Designing a helical minibinder against an Opitutae uroporphyrinogen decarboxylase domain protein

A binder at this site had to cover exposed hydrocarbon while accommodating the charges around it. The target, a uroporphyrinogen decarboxylase (URO-D) domain-containing protein from Opitutae, presents methionine, leucine and proline side chains among carboxylates, an arginine and exposed loop backbone. All structures and binding outcomes described here were computed from models of the complex, and none was measured.

Target sequence: MMRPKNSQCDDTAQSRPKTADRSEIEAVLRCEPSRAAPLFLPAIYEHKAWFVQCTPSAVARDSRLMARALLAEYETLAPDALTVGIDVYNIEAEAVGCSVVYYEGADTSVPSIGNHVFREGDDLTGAPLPHPLRDGRMPINIQAACDVRRALGADFWLRGAVSGPFSLAVSLVGADALFMACLESPEWVNGVLDYARHVVQEYAKAYIDIGAGLMIFDSQASPALISPAMYERLVLPVTQKLIQWMAAQGVRDVPLVIGGDTLPIARSLVQTGANNLLCDFTADVTAWLDICREARCALRRNISPSLLQTESPEQIYAHARAEVTRGTGFPGFIMGTGVIPYGTPSENLLAVRQACRDSA

Starting binder sequence: MTRQERFEREFGYLQGDLALLQRALDRLRARVKQHGPDDPNVQKTARNIAQNAKDFLRDYEAFLKEHGLLPDGEHFNID

Predicted complex (target, then binder):
């Protein structure tokens, strides 16, 4: 990181608000009193490429650009955590053999899966696991995480993004084929989910080895896509195994992210063992707060990304203050956002941060 | 959310699961035509679909009880 002209008087570091330290973050995630202001955790994935004036496709394939984008996000927004990656759902799938569609020129589209690699009936017994320092783009993200951790130190909450086993299975098999196999070949589906879990564990090991935290992304398991009954029967058991494995590796503070209104599966989400759940901007925050207080699970309440794209900083501040007020008295309340569109004005995100900090 | 809105959402989940089950039955019929009813994989698929149909009925029973459409002391005889 380049310092200002006078390194003996680095006003850049002194002019920035302090982020939460490790102990404050751990207390919030465990719903223990630690600070008056909620954590500020914007969901920045493709938008991090904007900080380095590059496209999501370019940053997603270049570890140096990824690290620079993460550090620029830190310098500009001072969030209480950073998450490595652009197209976080694609990394394990690509490492196993899925193709990824990238966008060229000035196209700011997010890369997507281009094909699936398993078909119903394929024998997954003994299928090779990817090597996180060699296969696909796993090495790119791990190297970027190493560089950022070196720059920011061990007390900053840097997280690797990993897929949930169900979302990875969707990428490996295809959604329609997987849903039909759930009814027609459930033993095979359980084999796919178990393989996916082990792939995720290999990737997660590399983050754990460098001292990074983890976030699990499982939006293909949303009630918008599979029924709560199917979630409970198929997704909950394998997700419990993954989270139990992470705890056995010493990582107990694991956010589980499923987009959309997940209130219909909230009890199952608590049963996964995740200690940080997501209340999407479309969901009933009062109902979620009741559930998370009872379960002693941290709750990230997200502000709509469309509001952050279109409204003035003053209007955004007022909205964020109202959200923070709803969380008053709950030590596990976290102020987040939905996924931030590429090019969202930094002043709009800073308005949310200020709303959090004004909670003294 | 109102009681009626919660009913409609949960009813929609049942409809989605039923639609998948209906598709599975159609595909079973096609597999019988292709491989014959005695094919071991056809036989296994048929039993798997039957188990999913039982799961659906258990989900439907729970739904009816939750919404006061089946008395608490009654159950479907699914086994």

The 79-residue binder met the site with two helices. The first ran from the target's D261 and P264, past its P223–P228 loop, to its M180, L183 and E184. The second lay along the target's E184, P186 and R233. Each design was built on the running best, initially the starting sequence, and compared with it. Below, swapped positions belong to the binder, and the residues they contact belong to the target.

1. L21I and R23T altered the first helix, where L21 packed against L183, and R23 formed a salt bridge with D176 while resting on M180. The design was predicted to bind worse and was set aside. Both packing contacts survived, but threonine could not pair with D176, making the lost bridge the likelier cause.

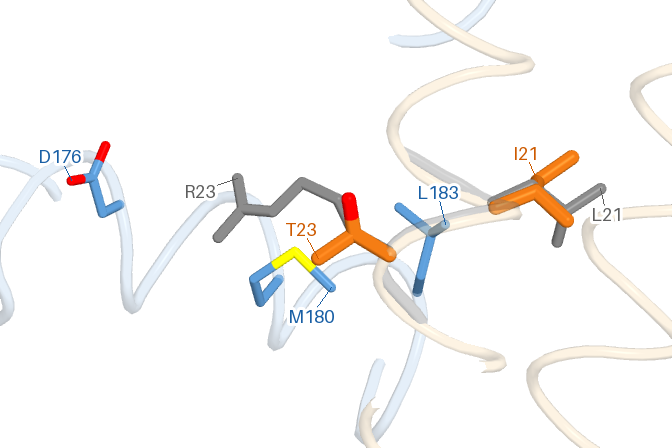
R23T and L21I near target D176, M180 and L183, with old side chains in gray, new ones in orange and target residues in blue. The close-ups each come from a single predicted structure, whose polar contacts are dashed; a bond that most other predictions lack is treated as absent in the text.

2. R27N, N48I and D55E replaced three polar residues. R27 had paired with E184 and touched M180, N48 had hydrogen-bonded to the E184 backbone beside P186, and D55 had paired with R233. The design scored far below the starting sequence and was discarded. It could not be placed reliably on the target, so its contacts were unknown, although neither N27 nor I48 could chemically reproduce its predecessor's polar role.

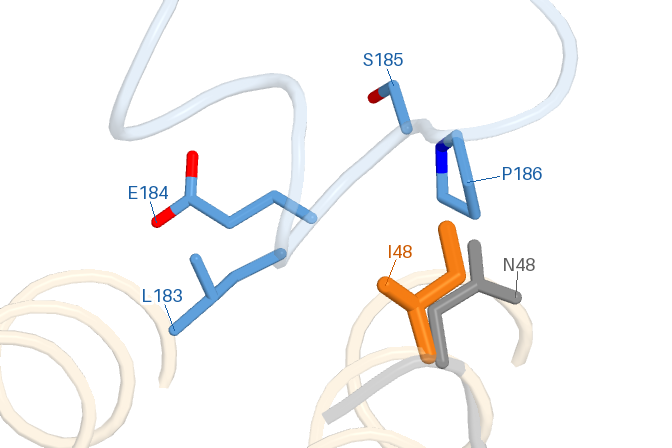
N48I beside target L183, E184, S185 and P186, with the variant overlaid on the earlier pose.

3. G16Q added a side chain where the first helix had no stable contact, and T45I changed a second-helix residue lying against E184. Predicted binding was improved, and the design became the running best. Q16 grazed P223 and L225–S227, I45 still packed on E184, and binder L20 gained contact with M180. Replacing glycine may have steadied the helix, and isoleucine may have suited the hydrocarbon stem of E184, but neither swap was tested alone.

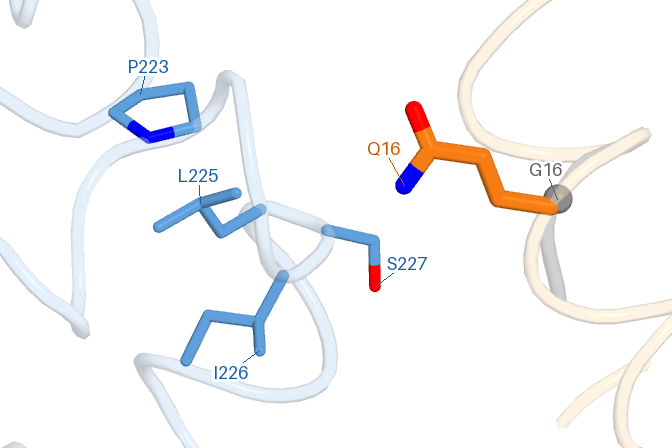
G16Q beside target P223, L225, I226 and S227.

4. Y13W, D17Y and R29E all fell in the first helix. Y13 had packed on P223, P228 and P264, D17 had hydrogen-bonded to S227, and R29 had no lasting partner. The design was a better predicted binder, and all three swaps were carried forward. W13 kept the proline contacts, reached S227 and hydrogen-bonded to the P223 backbone, while binder Q16 bonded to the L225 backbone. Y17 only brushed L183 and R233, and E29 made no steady contact. The indole, offering a broad face and a hydrogen-bond donor, was a plausible contributor.

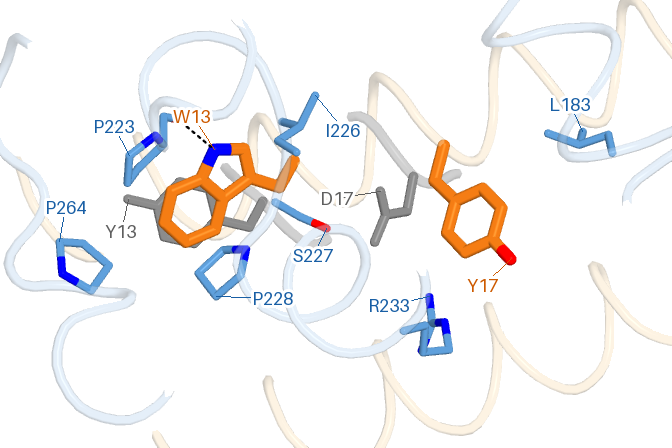
Y13W and D17Y among target L183, P223, I226, S227, P228, R233 and P264.

5. L20F, L21V and R27V reshaped the middle of the first helix. L20 had touched F179 and L183, L21 had touched L183, and R27 had bridged to E120 and E184. Predicted binding was greatly reduced, and the swaps were dropped. In a shifted pose, F20 and V27 found hydrophobic partners, including F179, but V21 lost contact and binder W13 left P223. The new packing apparently could not compensate for these losses and the missing salt bridges.

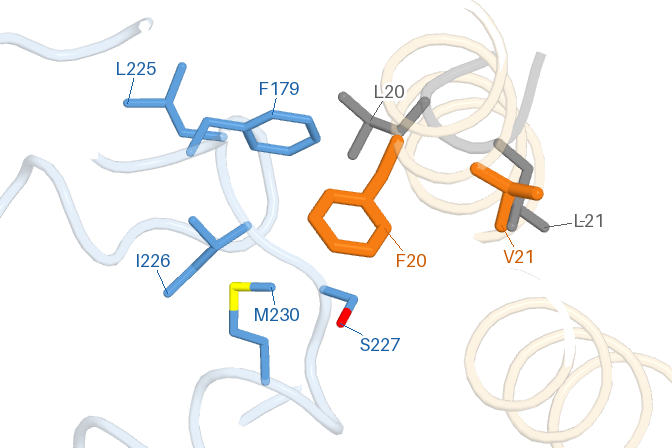
L20F and L21V near target F179, L225, I226, S227 and M230, with the old binder overlaid on the new pose.

6. R31Y and D59A replaced the first-helix partner of E184 and a second-helix partner of R233. The design was predicted to bind far worse and was not retained. Neither new residue held a contact, suggesting that one or both salt bridges had mattered.

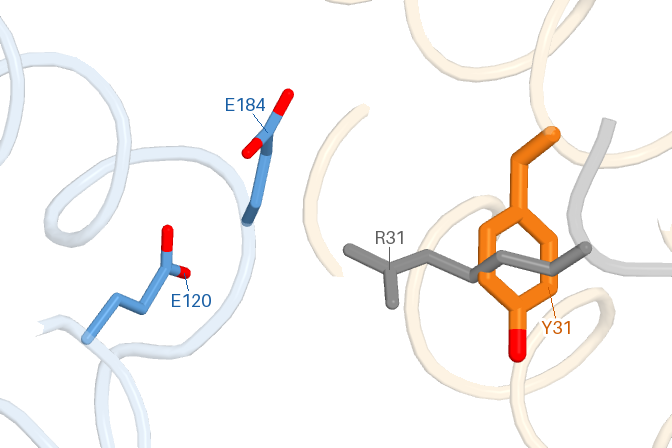
R31Y near target E120 and E184.

7. R9Q changed an arginine that paired with D261 and packed on P264, while L20W enlarged the leucine against F179 and L183. The design scored far below the running best, which stood. W20 extended its packing to D176 and M180, but Q9 had no steady partner, and binder R27 lost its bridge to E120. The added bulk seemingly did not repay the lost charge pairs.

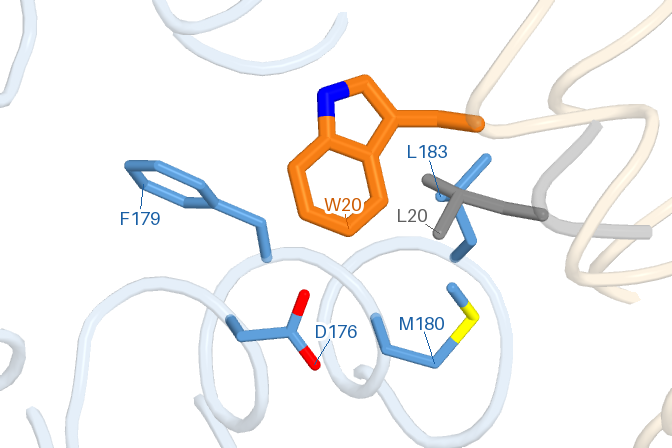
L20W among target D176, F179, M180 and L183.

8. R23K, N52G and D59E changed, respectively, the partner of D176, a hydrogen-bonding partner of the L183 backbone, and a partner of R233. The design was a poorer predicted binder and was set aside. K23 kept only M180, G52 scarcely met L183, and E59 lay on P228 without a salt bridge. Preserving charge had not preserved the pairings, probably because side-chain reach and shape also mattered.

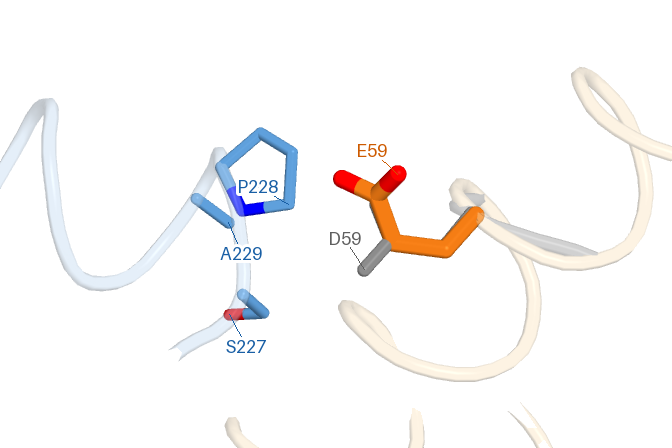
D59E near target S227, P228 and A229, with the old binder overlaid on the new pose.

9. N52S shortened the second-helix residue that packed on L183 and bonded to its backbone, and E66K reversed a charge with no steady partner. The pair was predicted to stabilize the complex and entered the running best. S52 kept both interactions, while K66 lightly touched L263. The pose shifted, with binder W13 giving up S227, P228 and its backbone bond but gaining A224, whose backbone now bonded to binder Q16. Serine may have allowed a closer fit, although the contacts did not clearly explain the gain.

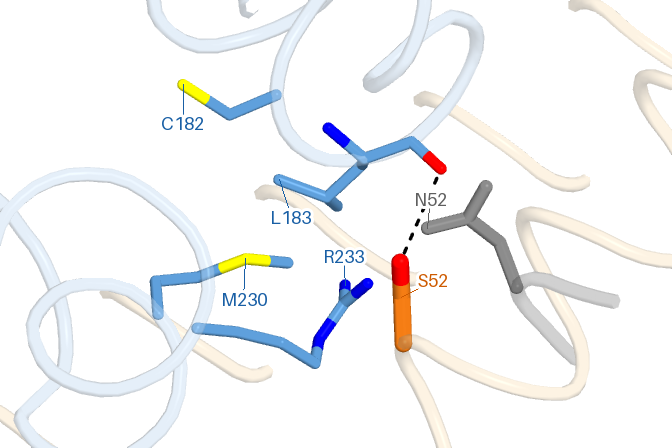
N52S among target C182, L183, M230 and R233.

10. R6M, R9K and A24Y returned to the first helix. R6 had rested on D284, R9 had paired with D261 and bonded to the T282 backbone, and A24 had sat just within reach of M180, L183 and E184. The design was a far poorer predicted binder and was discarded. No dependable pose emerged, so crowding by tyrosine at the former alanine site remained only a conjecture.

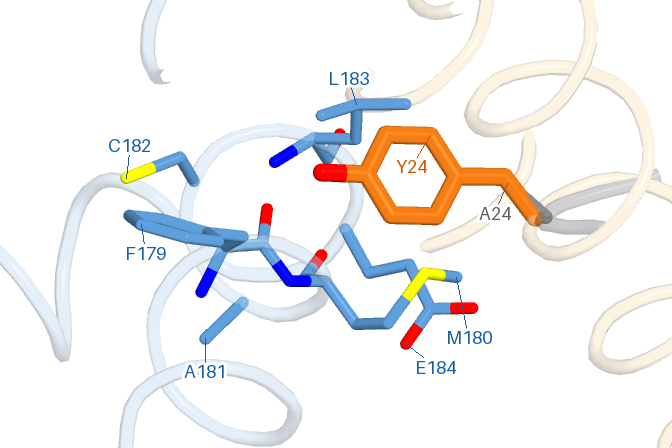
A24Y against target F179 through E184, with the variant overlaid on the earlier pose.

11. R9Y replaced the arginine engaging D261 and T282, and Q51E changed a second-helix residue packed against R233. Predicted binding was sharply reduced, and neither swap was kept. Y9 merely packed on D261, and E51 formed no pair with R233 despite its opposite charge. Binder R6 took up a bridge to D261, but Q16 and Y17 lost their backbone bonds to the target loop, which may have added to the cost.

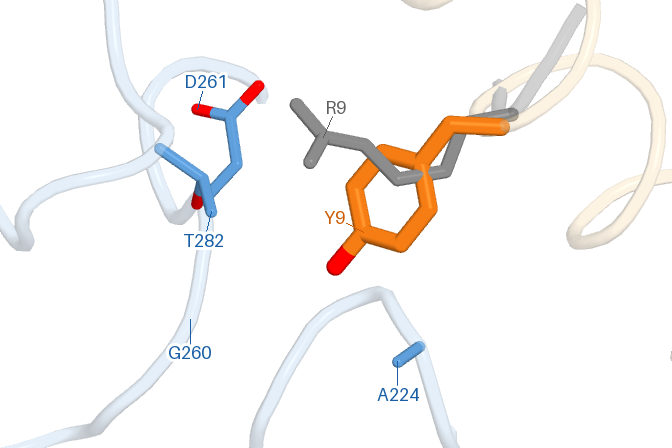
R9Y near target A224, G260, D261 and T282.

12. R23F and R31K replaced the arginines paired with D176 and E184. The design scored below the running best and was dropped. F23 retained only the M180 packing, and K31 held no contact. Like threonine and lysine before it, phenylalanine at position 23 left D176 unpaired, consistent with a preference for arginine's long reach.

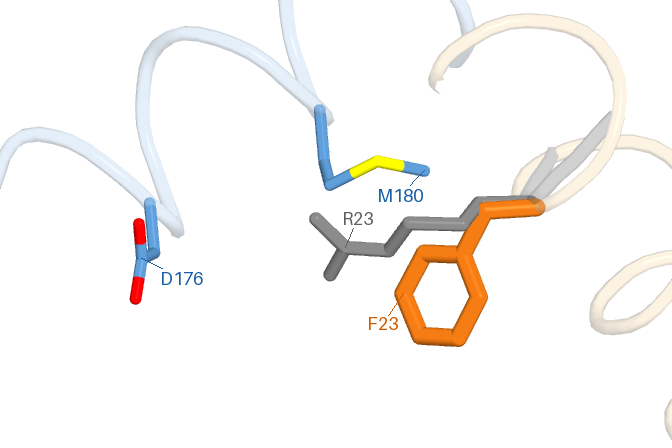
R23F beside target D176 and M180.

13. E10V removed a first-helix carboxylate close to the like-charged D261. D59V replaced an aspartate that by now packed on P228 and A229 and hydrogen-bonded to S227 and the A229 backbone. The design was predicted to bind far worse and was not pursued. Its pose was too uncertain to interpret, but valine's inability to make those hydrogen bonds may have outweighed any relief of repulsion.

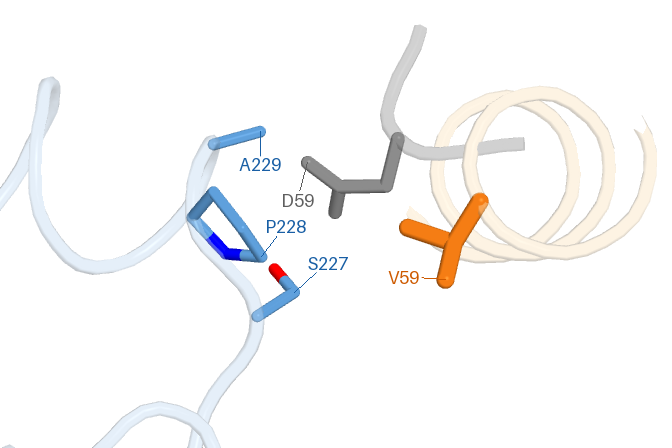
D59V near target S227, P228 and A229.

14. I45E changed the isoleucine on E184, and D59N neutralized the aspartate bonded to S227 and A229. The swaps were predicted to destabilize the complex greatly and were discarded. The binder shifted, E45 sat near the like-charged E184, and N59 only grazed A229. Repulsion and lost hydrogen bonds probably both contributed.

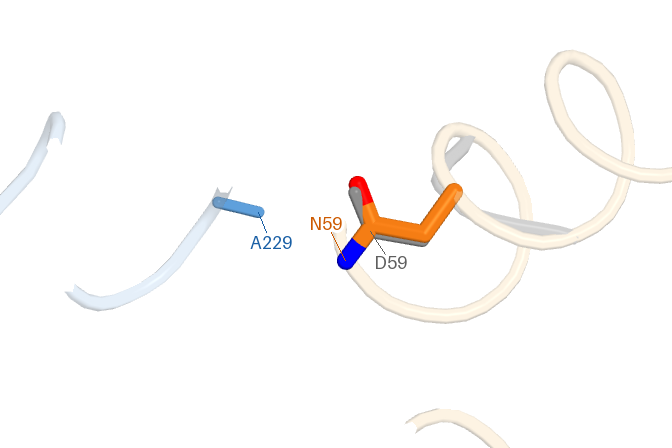
D59N beside target A229, with the old binder overlaid on the new pose.

15. R9Q and D59E altered the partner of D261 and T282 and the partner of S227 and A229. Predicted binding was reduced, leaving the running best in place. In a shifted pose, Q9 brushed P223 and P264, and E59 packed on A229 without hydrogen bonding. The longer acid again seemed a poor geometric substitute for aspartate, although the lost D261 bridge could also explain the decline.

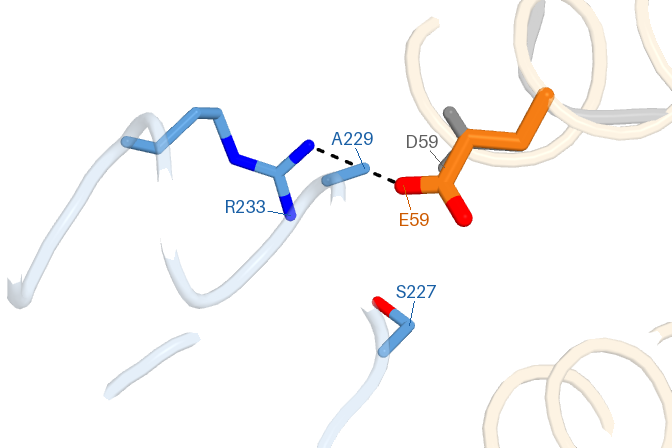
D59E near target S227, A229 and R233, with the old binder overlaid on the new pose.

16. R9K changed the arginine at D261 and T282, while A24E enlarged the alanine facing M180, L183 and E184. The design scored far below the running best and was not kept. K9 preserved the salt bridge but lost the T282 bond. E24 packed on all three neighbors, bringing its charge close to E184, and binder I45 lost contact with that residue. Bulk and repulsion at position 24 were plausible causes, though not separable from the lysine swap.

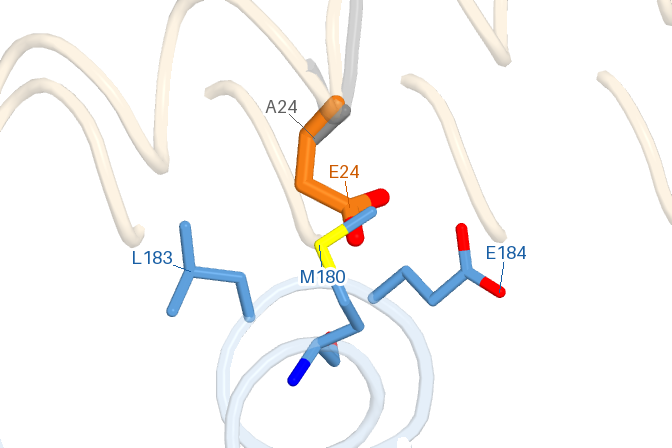
A24E against target M180, L183 and E184.

Design 9 was the best overall. It carried Y13W, G16Q, D17Y, R29E, T45I, N52S and E66K, had a confidently modelled interface, and was predicted to bind far better than the starting design.

Final binder sequence: MTRQERFEREFGWLQQYLALLQRALDRLEARVKQHGPDDPNVQKIARNIAQSAKDFLRDYEAFLKKHGLLPDGEHFNID

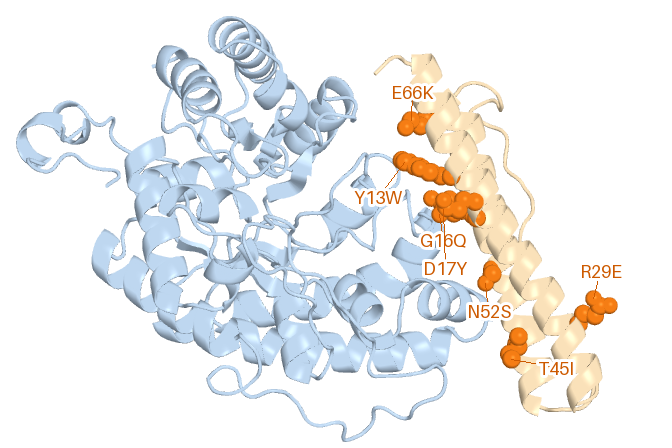
The whole final complex, with the target in pale blue, the binder in pale orange and side chains differing from the start as orange spheres.

Because swaps were always combined, the preferences at single positions remained inferences. On the binder's first helix, the predictions favored arginines at 9, 23, 27 and 31, facing target D261, D176 and E184. They favored aromatic W13 and Y17 against the target's P223–P228 loop, with Q16 and Y17 bonding to its backbone, and leucine at 21 against target L183. On the second helix, they favored nonpolar I45 on target E184, compact polar N48 and S52 for the target's E184 and L183 backbone, D55 opposite target R233, and a short aspartate at 59 for target S227 and A229. They disfavored designs that traded the interface arginines even for lysine, replaced D59, enlarged binder positions 20 or 24, or placed a carboxylate beside target E184.